Editing a nanobody against a bacterial RNA-binding protein

The target was a bacterial RNA-binding protein, possibly a single domain of it. The site comprised one face of a helix, the neighbouring β-strands and nearby loops.

Target sequence: MTSENYLSQTRELAGVPVNVTSYKIGDRFYCHVSSVDPGATIARVEAASSAAAETLALGKAAARLSGKRG

Starting nanobody: QVQLVESGGGLVQPGGSLRLSCAASGSIFSNNLMGWYRQAPGKQRELVAHINRNGYIVYADSVKGRFTISRDNAKNTVYLQMNSLKPEDTAVYYCNEEYADDDDDDDYDAVVRTSWGQGTQVTVSS

Structure prediction before any mutation:
Amino acid sequence: MTSENYLSQTRELAGVPVNVTSYKIGDRFYCHVSSVDPGATIARVEAASSAAAETLALGKAAARLSGKRG
Amino acid sequence: QVQLVESGGGLVQPGGSLRLSCAASGSIFSNNLMGWYRQAPGKQRELVAHINRNGYIVYADSVKGRFTISRDNAKNTVYLQMNSLKPEDTAVYYCNEEYADDDDDDDYDAVVRTSWGQGTQVTVSS
């Protein structure tokens, strides 16, 4: 089964440049957020819609990148 | 299971405002994603806004600056404030909840439950 609807964009998230990659395999949608430097995966989400996958992946990545504790 | 009940729809003139509410009950988890989709006759259901439990928000481009999503975790309720309404906003608006078992030590999550409300009609017309 091959991926469909592949899209990858660089965005800024919590002041950090990240790559946001979305695609579909079968009935499931995927969104990956990884740092541009050093290229590490920050969050990956599989969902029933691309919107849900993207929002959850971006939300988790933003929380991890903001990693501030009092 | 999660039950979602929408309210606040109605008929309003262009330029008007409405506030939608969606009360969630049942097996509610703090890691859920809640939001609003809409579907106009003859069109596919489209995202309006999502908010996760940490307050991260995504809006559709067509509503940015006019709509505001918020949530009240004490009431298990999500709200959509719709301002500067246009006829093209006419649709049935559906509340949505999505649950993924978010493991802080894992960079991978899978949505394992999706719930929808019954919908509330919003009509923007002269």
């Amino acid at each position: 089964m091959t991926s469909e609807n592949y899209l990858s964009q660089t965005r800024e998230l919590a002041g950090v440049p990240v790559n946001v990659t979305s695609y579909k395999i079968g009935d499931r949608f995927y969104c990956h957020v990884s740092s541009v430097d050093p290229g590490a995966t920050i969050a990956r989400v599989e969902a029933a819609s691309s919107a849900a996958a993207e929002t959850l992946a971006l939300g988790k990545a933003a929380a991890r990148l903001s990693g501030k504790r009092g | 299971q999660v039950q979602l009940v929408e309210s606040g729809g109605g008929l309003v003139q262009p330029g008007g405002s409405l506030r939608l509410s969606c009360a969630a009950s049942g097996s509610i988890f703090s890691n859920n994603l809640m939001g609003w989709y809409r579907q106009a006759p003859g069109k596919q259901r489209e995202l309006v806004a999502h908010i996760n439990r940490n307050g991260y928000i995504v809006y559709a481009d067509s509503v940015k600056g006019r709509f505001t999503i918020s949530r009240d975790n004490a009431k298990n309720t999500v709200y959509l404030q719709m301002n500067s309404l246009k006829p093209e906003d006419t649709a049935v608006y559906y509340c949505n909840e999505e649950y993924a078992d978010d493991d802080d030590d894992d960079d991978y999550d899978a949505v394992v439950r999706t719930s929808w409300g019954q919908g509330t009609q919003v009509t923007v017309s002269s």

All structures and outcomes described here were predicted by computation, and none was measured. Residues are numbered sequentially along each chain, without an antibody scheme.

In the starting model, binder residues L33 of CDR1 and H50, Y56 and V58 of CDR2 lay against the target helix. The acidic CDR3 paired, backbone to backbone, with the target strand bearing R44 and E46. Each round edited the running best, which was initially this design.

1. Carrying A100V, the binder was predicted to attach far more firmly. In CDR3, A100 had made no lasting contact, whereas valine packed against L56 of the target helix, and binder E98 came to rest on target A52. Binder D102, D103 and D104 lost polar contacts with target K60 and R64, which suggested that nonpolar packing on the helix was worth more than those interactions. The variant became the running best.

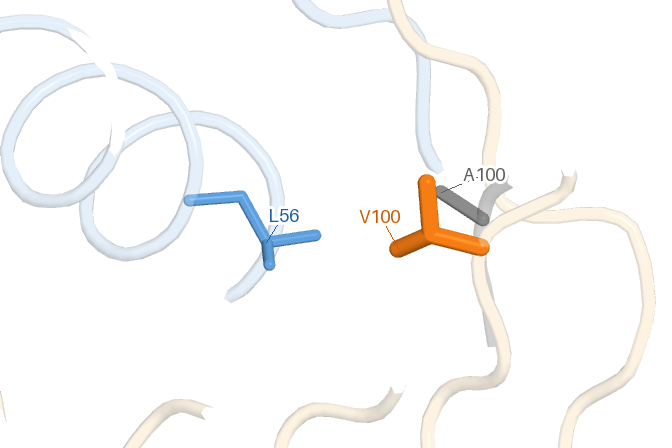
A100V beside target L56, with the old side chain in gray, the new one in orange and target residues in blue. Only one of the repeated predictions is pictured each time, with dashes for its possible hydrogen bonds; only those that persist from model to model count as bonds in the text.

2. Given Y56I+E98Q, the binder was expected to bind far worse. Binder Y56 had covered target L58, G59 and A62, and binder E98 had touched target A52. The variant could not be placed reliably on the target, so no new contacts could be read, and the effects of the two edits could not be separated. Both were dropped.

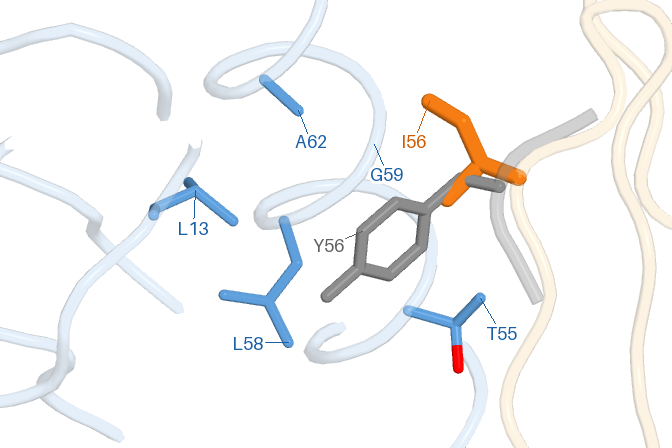
Y56I, overlaid on the earlier design's pose, with target L13, T55, L58, G59 and A62.

3. Against the target, the Y108D+V111W variant was predicted to perform far worse than the running best. In CDR3, Y108 had engaged target R44 and E46, while V111 had formed backbone hydrogen bonds with target R28 and E46 and packed against A47. The binder shifted, leaving D108 at target T41 and R44 and W111 without a stable partner. The edits together probably disturbed the pairing along the strand, and neither was kept.

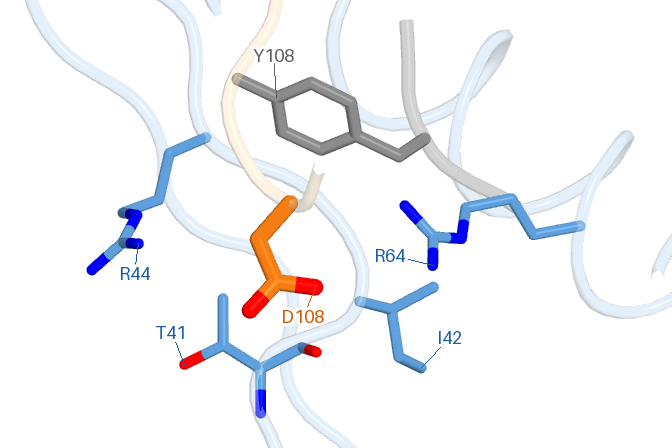
Y108D with target T41, I42, R44 and R64, the old binder overlaid on the new pose.

4. Y108F left the nanobody a weaker binder in the prediction. Phenylalanine preserved the packing against target R44 and E46 but, lacking a hydroxyl, lost the hydrogen bond to E46. That bond may have contributed in this particular design, and tyrosine was retained.

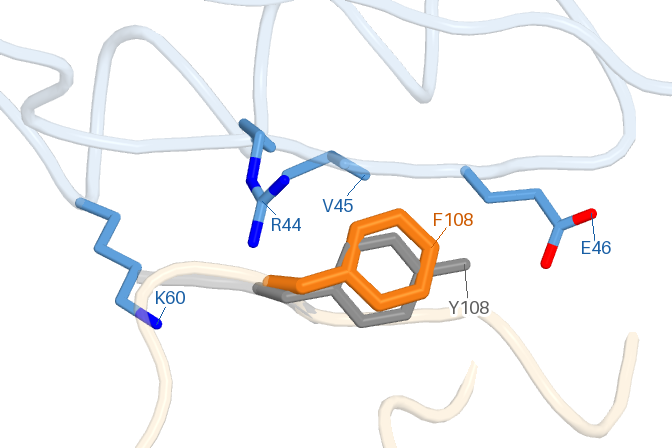
Y108F with target R44, V45, E46 and K60.

5. With E98K, the modelled binder attached far less firmly. E98, at the base of CDR3, had rested on target A52, but the lysine variant had no dependable placement. Contacts therefore could not explain the result, although the charge reversal or the longer side chain may have been poorly tolerated. The edit was discarded.

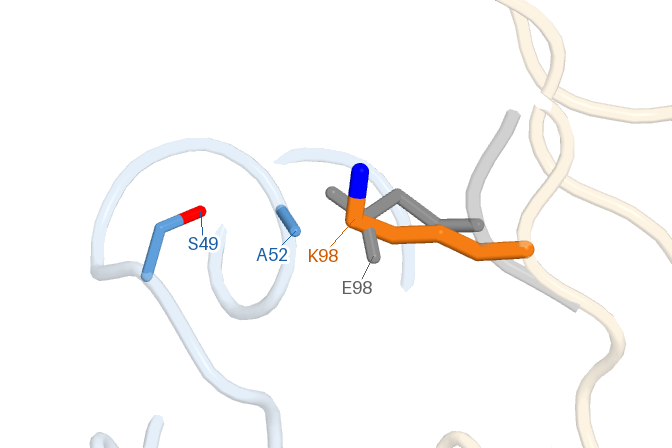
E98K with target S49 and A52.

6. When given Y108V, the binder was predicted to bind worse. Valine still touched target R44 but lost both the packing and the hydrogen bond that tyrosine had made with target E46. Binder D107 also moved its salt bridge from target R44 to R64. A short, branched side chain probably could not span the strand as a ring did, and the running best stood.

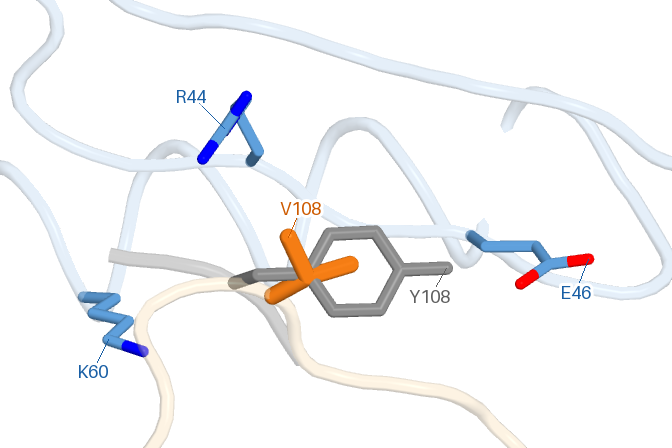
Y108V with target R44, E46 and K60.

7. The V58I+D106R variant performed worse than the running best in the computed complex. In CDR2, isoleucine met target T55 as valine had. In CDR3, R106 lost the backbone hydrogen bonds that D106 had made to target K60 and R64. Repulsion from these basic residues was a plausible cause, but neither edit was tested alone, and both were set aside.

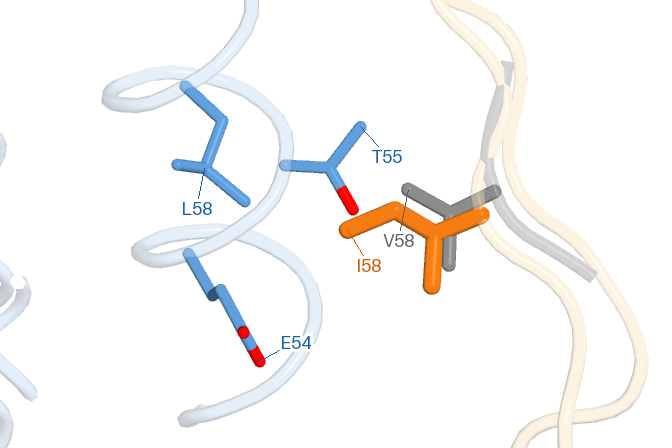
V58I with target E54, T55 and L58.

8. D102R+V111I made the nanobody a far weaker predicted binder. Binder D102 had held no persistent contact, whereas binder V111 had sat against target R28, E46 and A47. No reliable arrangement emerged for the variant, leaving it unclear whether the new charge, the extra bulk or both were responsible. Neither edit was carried forward.

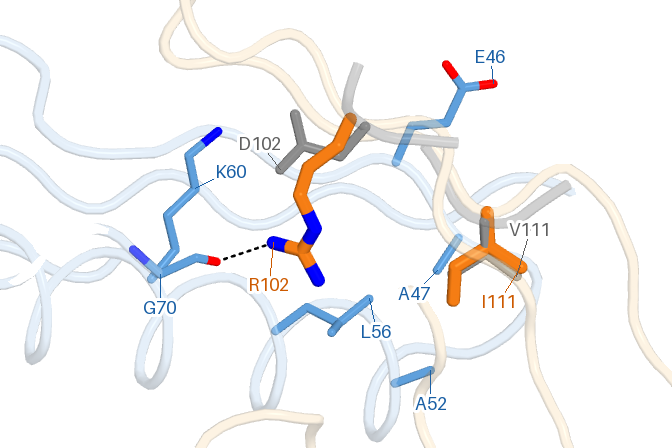
V111I and D102R with target E46, A47, A52, L56, K60 and G70.

9. Carrying N54Y, the binder was expected to attach far less firmly. N54 of CDR2 had only grazed target G59 and A63. Tyrosine packed against target K60 and A63, but binder Y56 lost its contact with target A62. The added ring may have crowded the existing fit on the helix, and asparagine was retained.

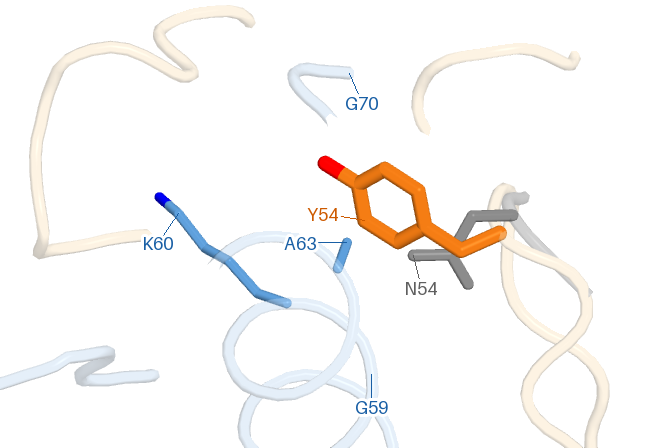
N54Y with target G59, K60, A63 and G70.

10. Given Y56F+A110V, the binder was predicted to bind better. F56 covered target L58, G59 and A62 just as tyrosine had, so this nonpolar patch apparently needed no hydroxyl. In CDR3, valine packed against target E46, which A110 had only brushed in the running best. Valine also favours the extended backbone of a strand, although the gain could not be assigned to either edit. Both entered the running best.

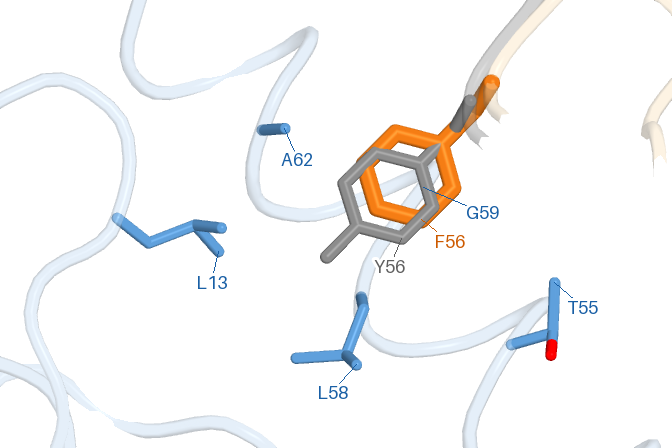
Y56F with target L13, T55, L58, G59 and A62.

11. Against the target, the modelled N52Y+D107G variant performed worse than the running best. N52 of CDR2 had scarcely reached target G59, whereas tyrosine lay on L56 and G59. G107 gave up the backbone pairing with target R44, and binder D106 lost its hydrogen bonds to target K60 and R64. Binder Y108 exchanged its hydrogen bond to target E46 for one to H32 and gained packing on Y30. Either the bulk in CDR2 or the rearranged CDR3 could have been costly, and the pair was dropped.

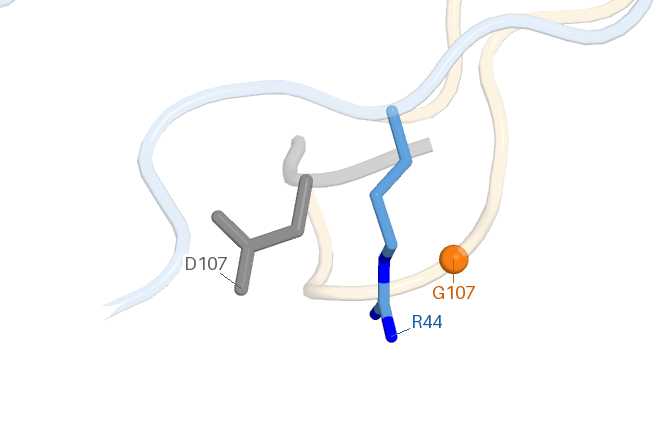
D107G with target R44, the old binder overlaid on the new pose.

12. F56R+D107L left the nanobody a weaker binder by prediction. Arginine lost the contacts of F56 with target L58, G59 and A62, and L107 traded backbone pairing with target R44 for a backbone hydrogen bond to R64. The binder shifted, and its H50 and V58 no longer packed against target T55. A charged side chain probably suited the nonpolar patch poorly, though its effect was not isolated. Neither edit was kept.

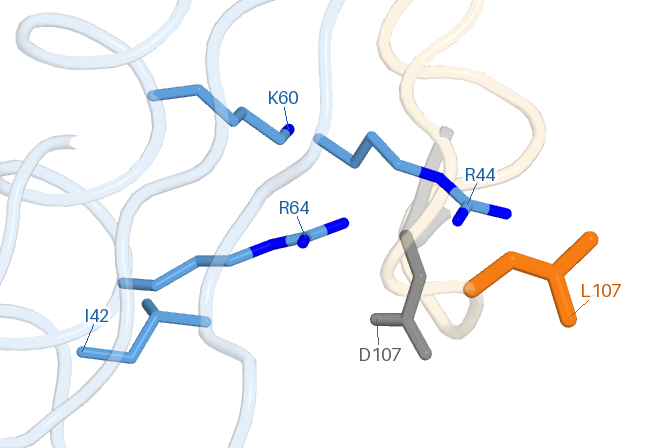
D107L with target I42, R44, K60 and R64.

13. Carrying Y108F, now alongside F56 and V110, the binder was predicted to attach about as firmly as the running best. The hydrogen bond to target E46 was again lost, but the ring touched target V45 as well as R44 and E46. This broader packing may have offset the cost seen in round 4. The running best was unchanged.

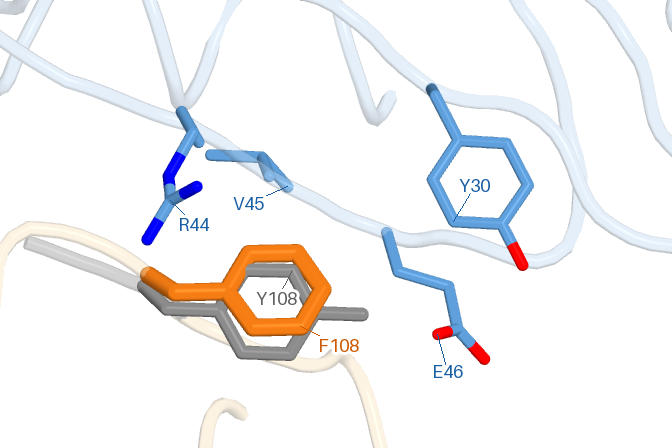
Y108F with target Y30, R44, V45 and E46.

14. Given N52I+V110D, the binder was expected to bind worse. I52 packed against target T55 and L56, replacing a glancing contact with G59, while binder E98 left target A52. Where V110 had rested on target E46, aspartate formed a salt bridge with target R28 but brought a like charge close to E46. That repulsion, or the altered fit on the helix, may have outweighed the new contacts. Both edits were discarded.

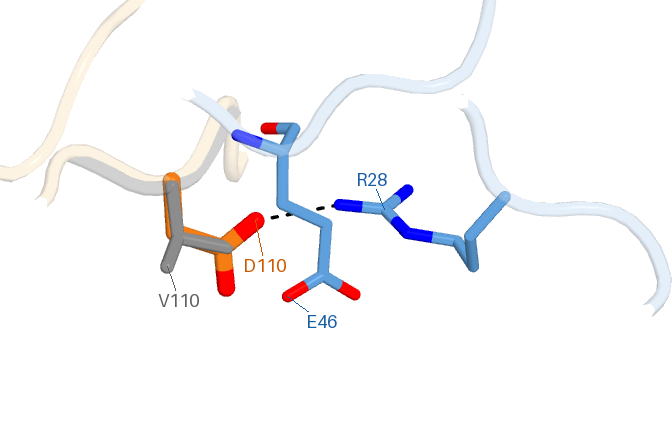
V110D with target R28 and E46.

15. The D104R+D107G variant was predicted to perform better than the running best. Position 104 of CDR3 had no stable target contact before or after. As in round 11, G107 loosened from target R44, binder D106 lost its hydrogen bonds, and binder Y108 engaged target Y30 and H32. Binder R53 also gained a hydrogen bond to the backbone of target G70. Glycine may have let the loop settle differently, but the opposite outcomes of these rounds implied that the accompanying edit mattered. Both edits were carried forward.

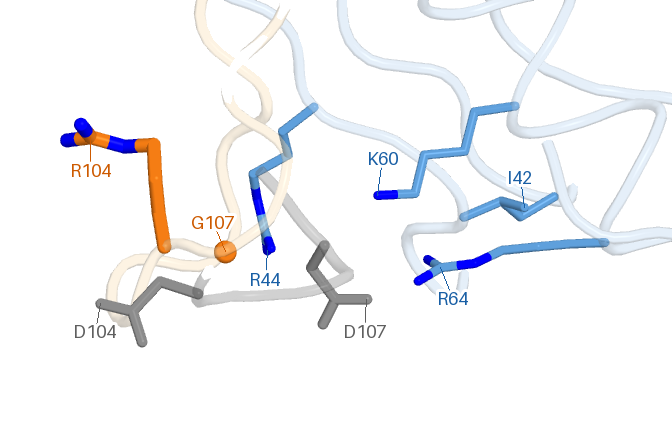
D107G and D104R with target I42, R44, K60 and R64.

16. I57K+Y108F left the nanobody about as good a predicted binder. Position 57 of CDR2 made no lasting target contact with either side chain. F108 kept the packing against target Y30, H32, R44 and V45 without the hydrogen bond to H32, suggesting that the ring mattered more than the hydroxyl here. The edits were not adopted.

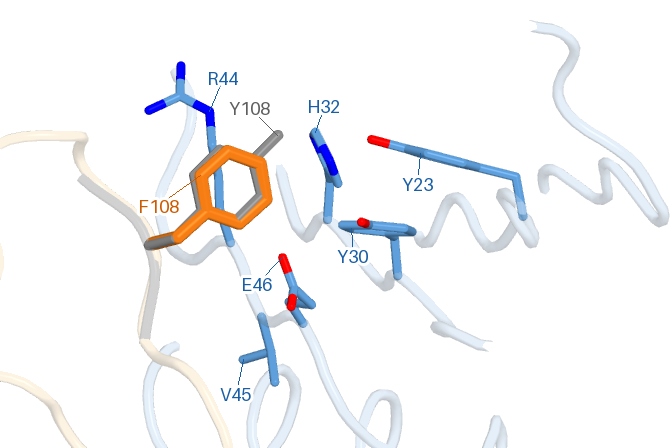
Y108F with target Y23, Y30, H32, R44, V45 and E46.

The best design overall came from round 15 and carried Y56F+A100V+D104R+D107G+A110V. It was predicted to bind far better than the starting nanobody, with a confidently modelled interface.

Final sequence: QVQLVESGGGLVQPGGSLRLSCAASGSIFSNNLMGWYRQAPGKQRELVAHINRNGFIVYADSVKGRFTISRDNAKNTVYLQMNSLKPEDTAVYYCNEEYVDDDRDDGYDVVVRTSWGQGTQVTVSS

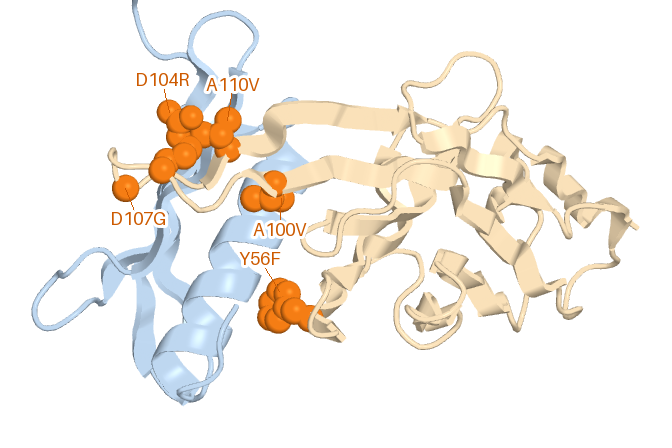
The whole final complex, with the target in pale blue, the binder in pale orange and side chains that differ from the start as orange spheres.

The predictions favoured a binder that covered the target helix with largely nonpolar side chains. Valine at binder position 100, against target L56, was the only gain traced to a single edit. An aromatic ring at position 56 covered target L58, G59 and A62, while binder L33, L47, H50, V58 and E98 completed the surface over target A51, A52, T55 and L56. Along the strand, the favoured design paired the backbone of binder D109 and V111 with the target, with D109 also forming a salt bridge to target K60. It placed valine at position 110 and an aromatic ring at 108, where tyrosine was the safer choice. Binder R104 and G107 were supported only as a pair.

The predictions disfavoured lysine at binder position 98, tyrosine at 54 and valine at 108. On the weaker evidence of paired edits, they also argued against larger hydrophobic residues at binder positions 52 and 111, arginine at 56, 102 and 106, and aspartate at 108 and 110, near target E46.